Client: The target is a response regulator receiver protein from Methylobacterium.

Target sequence: MFFDQKALIGRHILVVEDDYFAAAHVKDCLRTHGATIEGPWSNVEHAMSSLDRSIDRIDSAVLDIDLQDGKRSYPIAKRLDWAGIPYIFASAHPLSQIPEEYRDCLNIGKPHTDHRLICGLSQLLEGTFESKLYRALTRLGAVSRHIQAGERRVAQQRERVARFRGMRHSLNLAEELLEELLNSLSALEDTRAKFLDELRLIQAGAL

Starting minibinder: SAAVERAWELLAGLLNDEDPTVRRGARLMLLNPKNNDEAYRLIREGDVDELQRLFERVLAEVEREKQ

Co-folded model of the target and the binder:
């Protein structure tokens, strides 16, 4: 099992757990195996805000079902489903108490060993062809929507610059904003190109 | 091929649709063993029309289960 000690190298894992000691233990276990951590978060609102800000960086998640404020993590799971991010549950809930739509999700149980945690995430992240393709397509769609929004902002700003030039007004701030928008759009297009290359490799069987 | 890339674009759009029911349908089409072998074959063949029809069948099941 020594080769498994770095099974999560380069992975960024969302941790949602409301028990301070359990959260610290999961975090330490994941870091020992090469992961970086998003969180740990103890409530739905903080986890959702973190997801919204970091969606493109998160590779997987570990979710406790019961959070201390009387809420459950299912809204977080739904958001992860929408984003194409694989996740596991760490819960003592019997299967009959888990909503049908989440009964096929891997649940490593509570209490769980470090071995079950790392093996569960590793199997999920090594992924089948199906999970690799699903994740890559989800990321392609997300970046394509951001590009479309950026293109609209660039078009609007180009019209403002042209109008100010025709009026012989100072253009410095308008031109600086246009340059910032173009730089942002270029970065998104580079990211899209990387995702297309990833899709080509997945379809060719190289990933 | 251009047809395979169009299939990718169809699926990328569905997985990121504003409607969560549409997103769930697309996820199930790719991940549920009931349909996923057919979906992957259609993607590889670039058969966008049949892929759309498969999605519509999966979506109808999702909509029925919601009600």

Consultant: All structures and binding effects here are computed predictions, not experimental findings.

Client: Is L28R a gain, a loss or neutral for binding?

Consultant: A large predicted gain. Leu28, on the binder's second helix, has no lasting contact, whereas arginine reaches the target's Asp104 and forms a salt bridge. That charge pairing probably drives the gain, though contacts elsewhere also change. L28R carries forward.

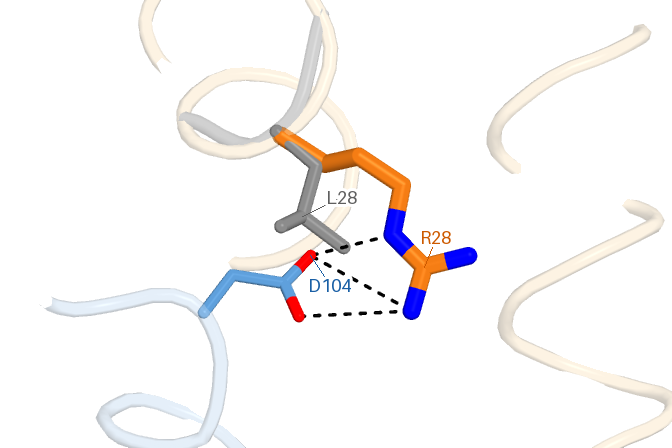
L28R beside target Asp104, with the old binder overlaid on the new pose, the old side chain gray, the new one orange and the target blue. These views use one predicted model apiece and draw its polar contacts as dashes; only those that persist from model to model count as bonds in the text.

Client: Does N16A+R44K make it a weaker binder?

Consultant: No, a stronger one in the model. Ala16, on the first helix, still rests against target Gly141 and adds a backbone hydrogen bond to Arg145. Lys44, on the third, stays against target Phe129 and trades a salt bridge with Glu130 for a backbone hydrogen bond to Gln203. Either substitution could be responsible, and both are kept.

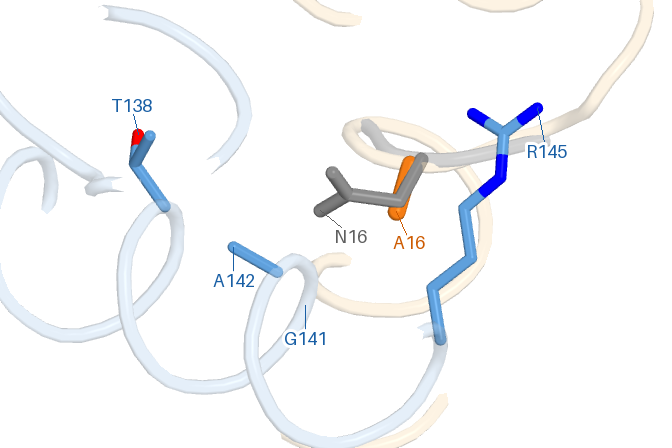
N16A near target Thr138, Gly141, Ala142 and Arg145.

Client: Is E18Y+R24D bad news for binding?

Consultant: Yes, predicted binding suffers badly. Binder loop residue 18 only grazes the target before and after. Arg24, however, lies against target Glu100, Arg103 and Asp104, pairing with the last. Aspartate loses all three and the binder shifts, plausibly because this acidic patch repels it.

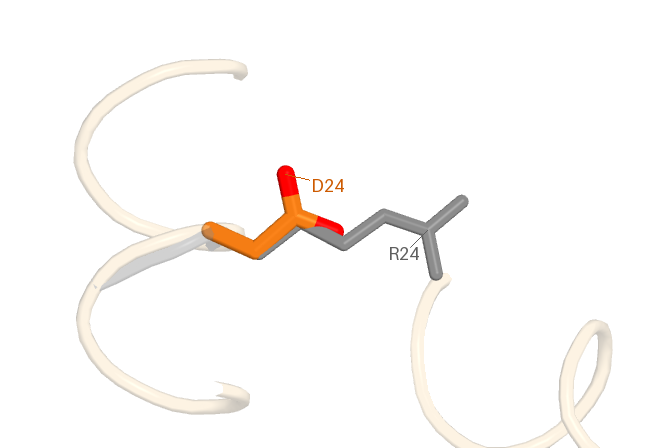
R24D, with the old binder overlaid on the new pose and no target residue near enough to draw.

Client: Is W8I+L15F+A16L+R23E worse than the best design so far?

Consultant: Yes, it is expected to bind worse. Replacing Trp8 gives up target Leu137 and Arg200 while adding Leu133. Phe15 adds target Thr138, Leu16 loses the hydrogen bond to target Arg145, and residue 23 switches its salt bridge from target Glu101 to Arg145. The binder also moves, so the blame is hard to divide.

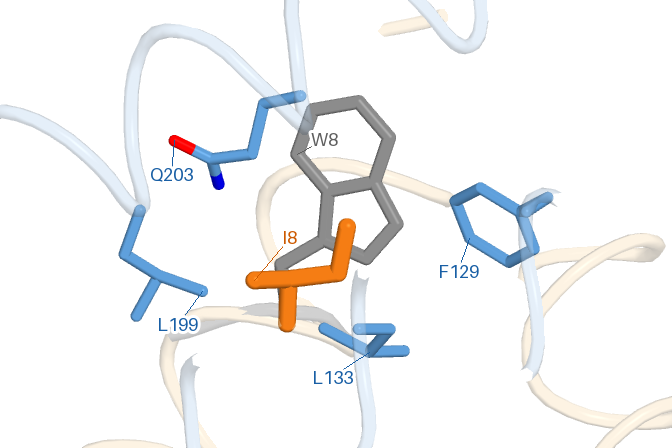
W8I among target Phe129, Leu133, Leu199 and Gln203, with the old binder overlaid on the new pose.

Client: Is E5Q+E18K+R28G+L30A better, worse or the same?

Consultant: Much worse, by prediction. The binder loses its Glu5 and Arg28 salt bridges to target Arg200 and Asp104, and Ala30 no longer reaches target Tyr134. Lys18 pairs with target Asp104 in the shifted complex, apparently without making up the difference.

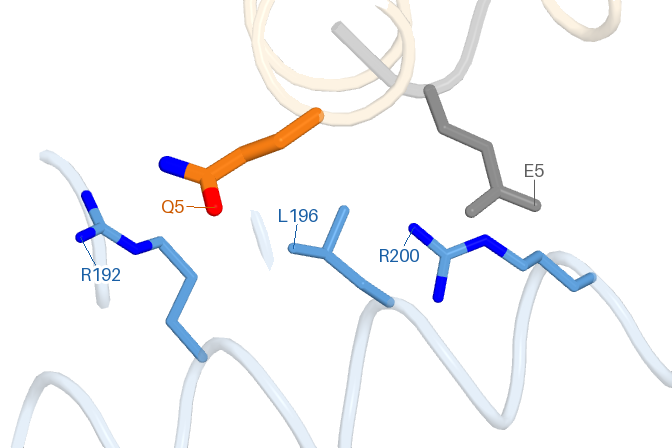
E5Q near target Arg192, Leu196 and Arg200.

Client: How would you label A12S+L31Q: gain, loss or neutral?

Consultant: Neutral in the model. Serine is nearly as small as alanine and still fits against target Leu140. Gln31 keeps leucine's contact with target Tyr134 and adds a hydrogen bond to it, with no evident net benefit. Neither is kept.

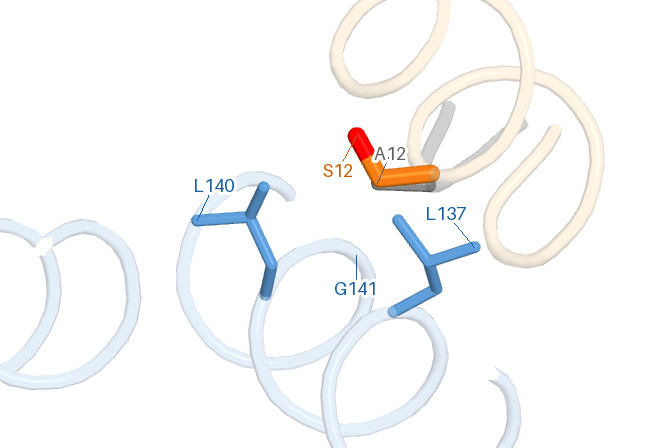
A12S beside target Leu137, Leu140 and Gly141.

Client: Does A12Q weaken binding?

Consultant: Yes, predicted binding is far weaker. Ala12 sits against target Leu140, and the glutamine variant cannot be placed reliably, so its contacts are unknown. Since serine is tolerated in the previous step, the likely problem is lack of room.

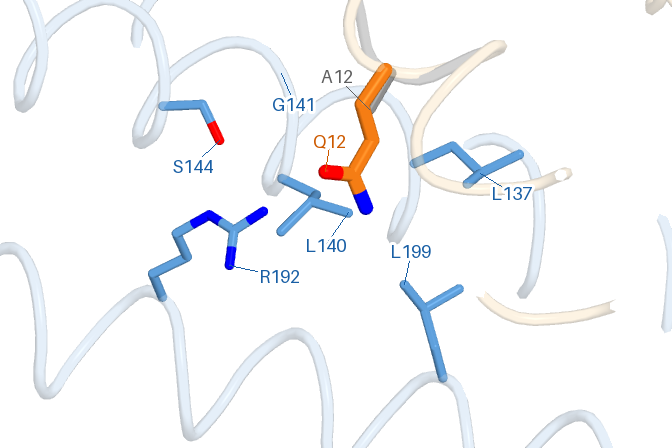
A12Q overlaid on the earlier pose, near target Leu137, Leu140, Ser144 and Arg192.

Client: Does W8L spell trouble?

Consultant: Yes, computed binding drops sharply. From the first helix, Trp8 spans target Leu137, Leu199, Arg200 and Gln203. Leucine picks up Leu133 but loses Leu137 and Arg200, suggesting that this site needs the broad ring as well as hydrophobicity.

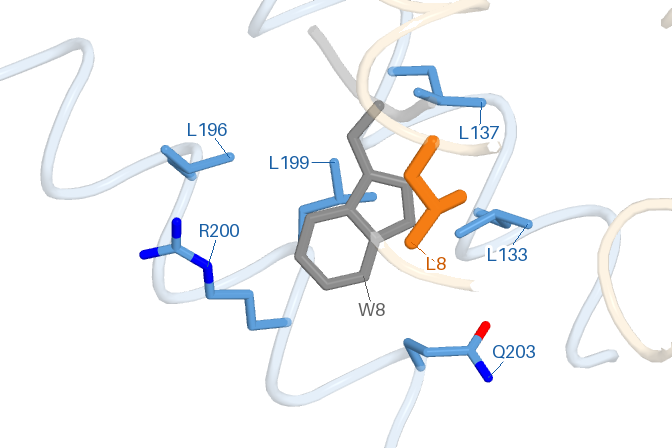
W8L among target Leu133, Leu137, Leu199, Arg200 and Gln203.

Client: Is the binder worse after L31Q+K44R than the best design so far?

Consultant: No, it is predicted to bind about the same. Gln31 again adds a hydrogen bond to target Tyr134. Arg44 keeps target Phe129 but loses the backbone bond to Gln203. Both positions seem fairly forgiving, and the best design so far stands.

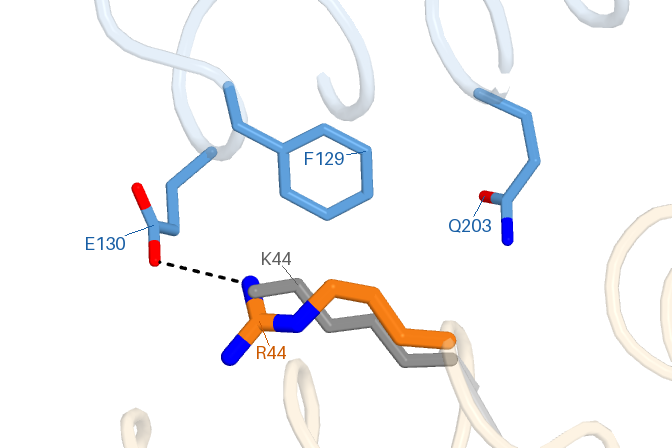
K44R near target Phe129, Glu130 and Gln203.

Client: Does W8E+L31R+I43L+K44R come out better, worse or the same?

Consultant: Worse in the model. Arg31 and Leu43 preserve contacts with target Tyr134 and Leu133, while Arg44 loses its hold. Glu8 hydrogen-bonds to target Gln203 but gives up Arg200 and puts a charge against Leu137 and Leu199. That is a plausible cost, although this step does not isolate it.

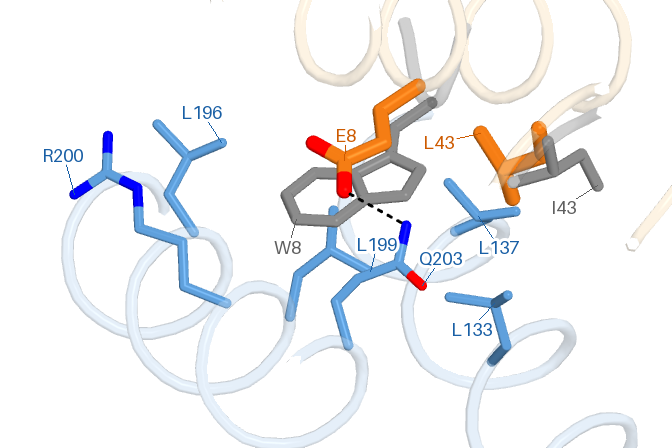
W8E and I43L with target Leu133, Leu137, Leu199, Arg200 and Gln203.

Client: Gain, loss or neutral for R23N+L30V+L31W+Y40R?

Consultant: A large predicted loss. Beforehand, Arg23 pairs with target Glu101, both leucines touch target Tyr134, and Tyr40 lies against target Glu130 and Leu133. The variant has no dependable modelled complex, so which disruption matters most is unclear.

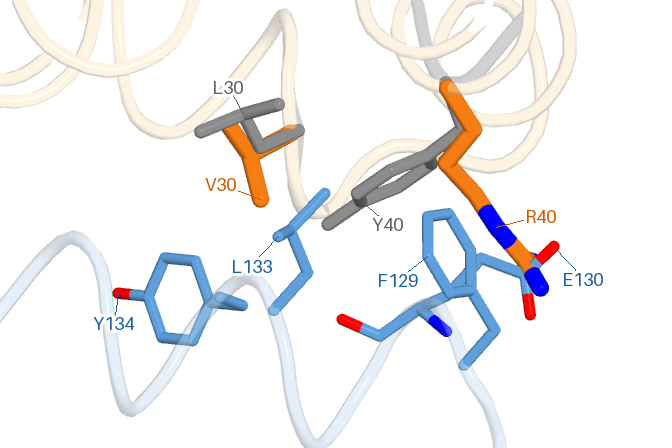
Y40R and L30V overlaid on the earlier pose, with target Phe129, Glu130, Leu133 and Tyr134.

Client: Does V4E make a weaker binder?

Consultant: Yes, a far weaker one by prediction. Valine and glutamate alike only brush target Gln203 from the start of the first helix. Binder Arg24 loses some packing against target Asp104, but the contacts do not explain so large a drop.

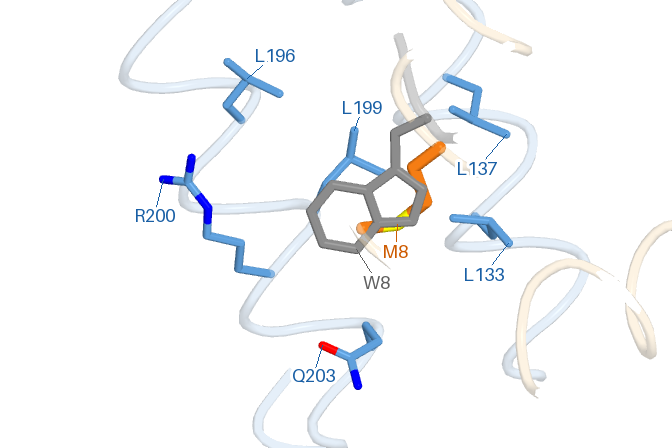
W8M among target Leu133, Leu137, Leu199, Arg200 and Gln203.

Client: Is W8M bad news?

Consultant: Yes, modelled binding suffers greatly. Like leucine, methionine touches target Leu133, Leu199 and Gln203 but lets go of Leu137 and Arg200. A flexible hydrophobic chain seems a poor replacement for tryptophan's flat ring.

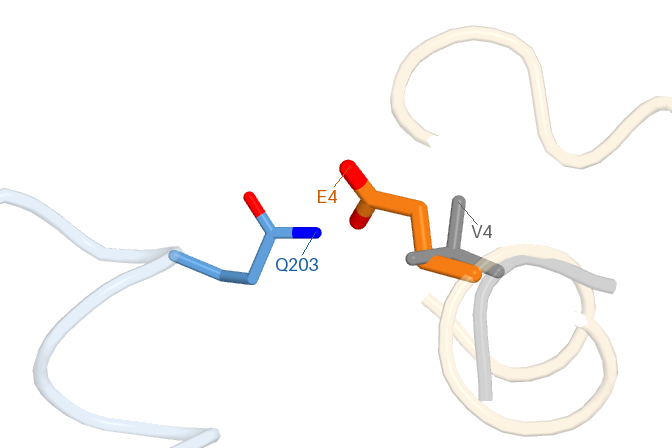
V4E beside target Gln203, with the old binder overlaid on the new pose.

Client: Does L15F bind worse than the best design so far?

Consultant: Yes, it is expected to bind much worse. Leu15 rests on target Leu137, and with phenylalanine no trustworthy placement emerges. The ring may be too bulky here: in the earlier step containing L15F it does make contact, but with altered neighbours and a shifted binder.

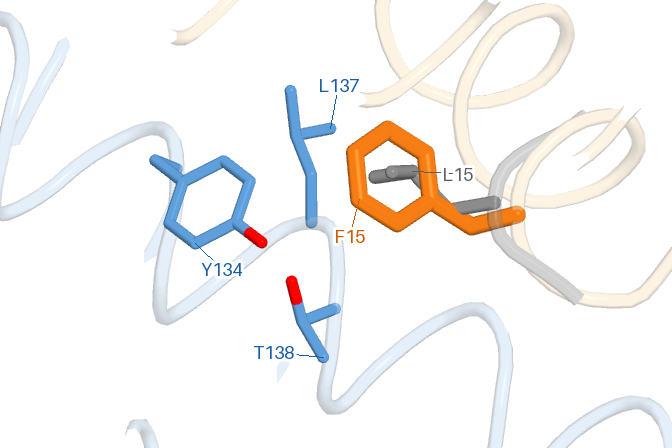
L15F overlaid on the earlier pose, near target Tyr134, Leu137 and Thr138.

Client: Is A16G+N36K+D37P+K44R better, worse or the same?

Consultant: Better, by prediction. Gly16 loosens contact with target Gly141 and Arg145, Lys36 begins to graze target Gln123 and Glu130, Pro37 makes no lasting contact, and Arg44 keeps lysine's partners. Adding a positive charge and removing an acid may suit target Glu130. Elsewhere, binder Arg24 gains a salt bridge to target Glu100, and Arg27 a hydrogen bond to target Tyr87. All four substitutions carry forward, with none singled out.

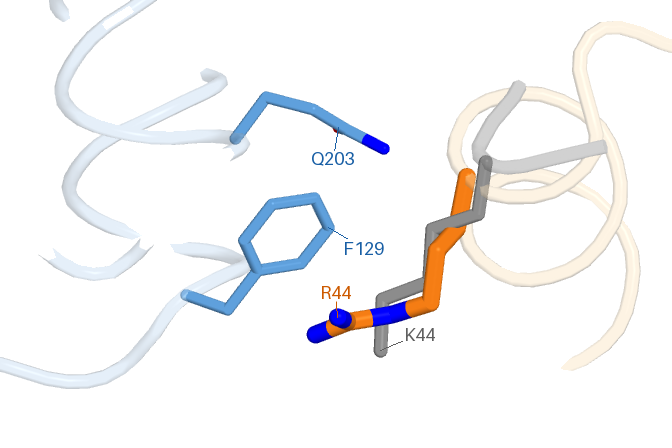
K44R beside target Phe129 and Gln203.

Client: Would you call L11F+R24A+R27D+Y40W a gain, a loss or neutral?

Consultant: A large computed loss. Removing the two arginines breaks salt bridges to target Asp81, Glu100 and Asp104, and Phe11 loses target Leu137. Asp27 and Trp40 both reach target Tyr134 as the binder shifts. The lost charge pairing is a likely contributor.

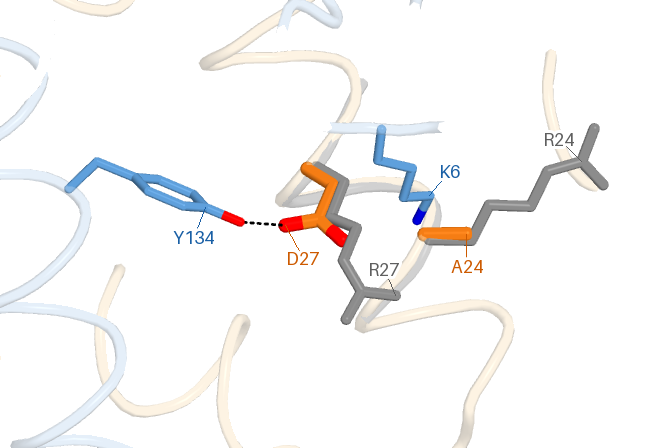
R27D and R24A with target Lys6 and Tyr134, the old binder overlaid on the new pose.

Client: Does L11A weaken the binder?

Consultant: No, it is predicted to bind more strongly. Alanine still touches target Leu137, while binder Ala12 gains that contact too and Leu15 reaches target Tyr134. The smaller side chain may let the first helix settle closer. L11A is kept.

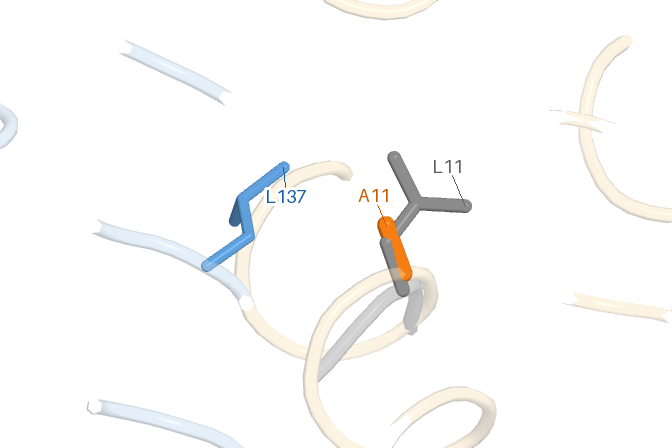
L11A beside target Leu137.

Client: Is A11H bad news for binding?

Consultant: Yes, predicted binding falls steeply. Histidine loses target Leu137, and the contacts just gained by binder Ala12 and Leu15 disappear. Phenylalanine also loses contact here, suggesting that rings fit poorly.

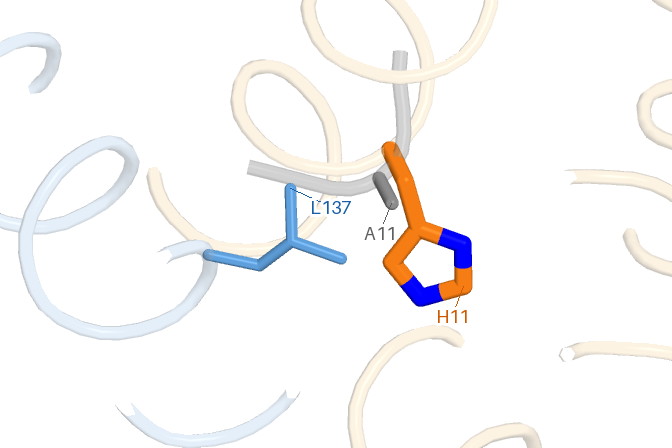
A11H beside target Leu137.

Client: Which design is best overall?

Consultant: The one carrying L11A+N16G+L28R+N36K+D37P, with residue 44 back to arginine. It is predicted to bind far better than the start.

Final sequence: SAAVERAWELAAGLLGDEDPTVRRGARRMLLNPKNKPEAYRLIREGDVDELQRLFERVLAEVEREKQ

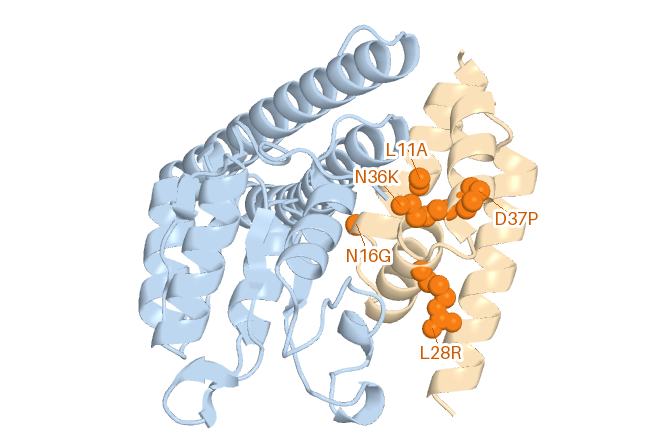
The final complex, with the target pale blue, the binder pale orange and side chains that differ from the start as orange spheres.

Client: What does this target want from a binder?

Consultant: On the first helix, the predictions favor a broad Trp8 against target Leu137, Leu199, Arg200 and Gln203, small residues at 11, 12 and 16, and leucine at 15. Binder Glu5 and Glu9 pair with target Arg200 and Arg192.

On the second helix, they favor arginines at 23, 24, 27 and 28, facing target Asp81, Glu100, Glu101 and Asp104, with binder Leu30 and Leu31 against target Tyr134. On the third, Lys36, Tyr40, Ile43 and Arg44 cover target Phe129, Glu130 and Leu133. Glutamine at 31 and lysine at 44 appear acceptable.

They argue against shrinking Trp8, putting bulky side chains at 11, 12 or 15, placing glutamate at 4, and stripping positive charge from the second helix.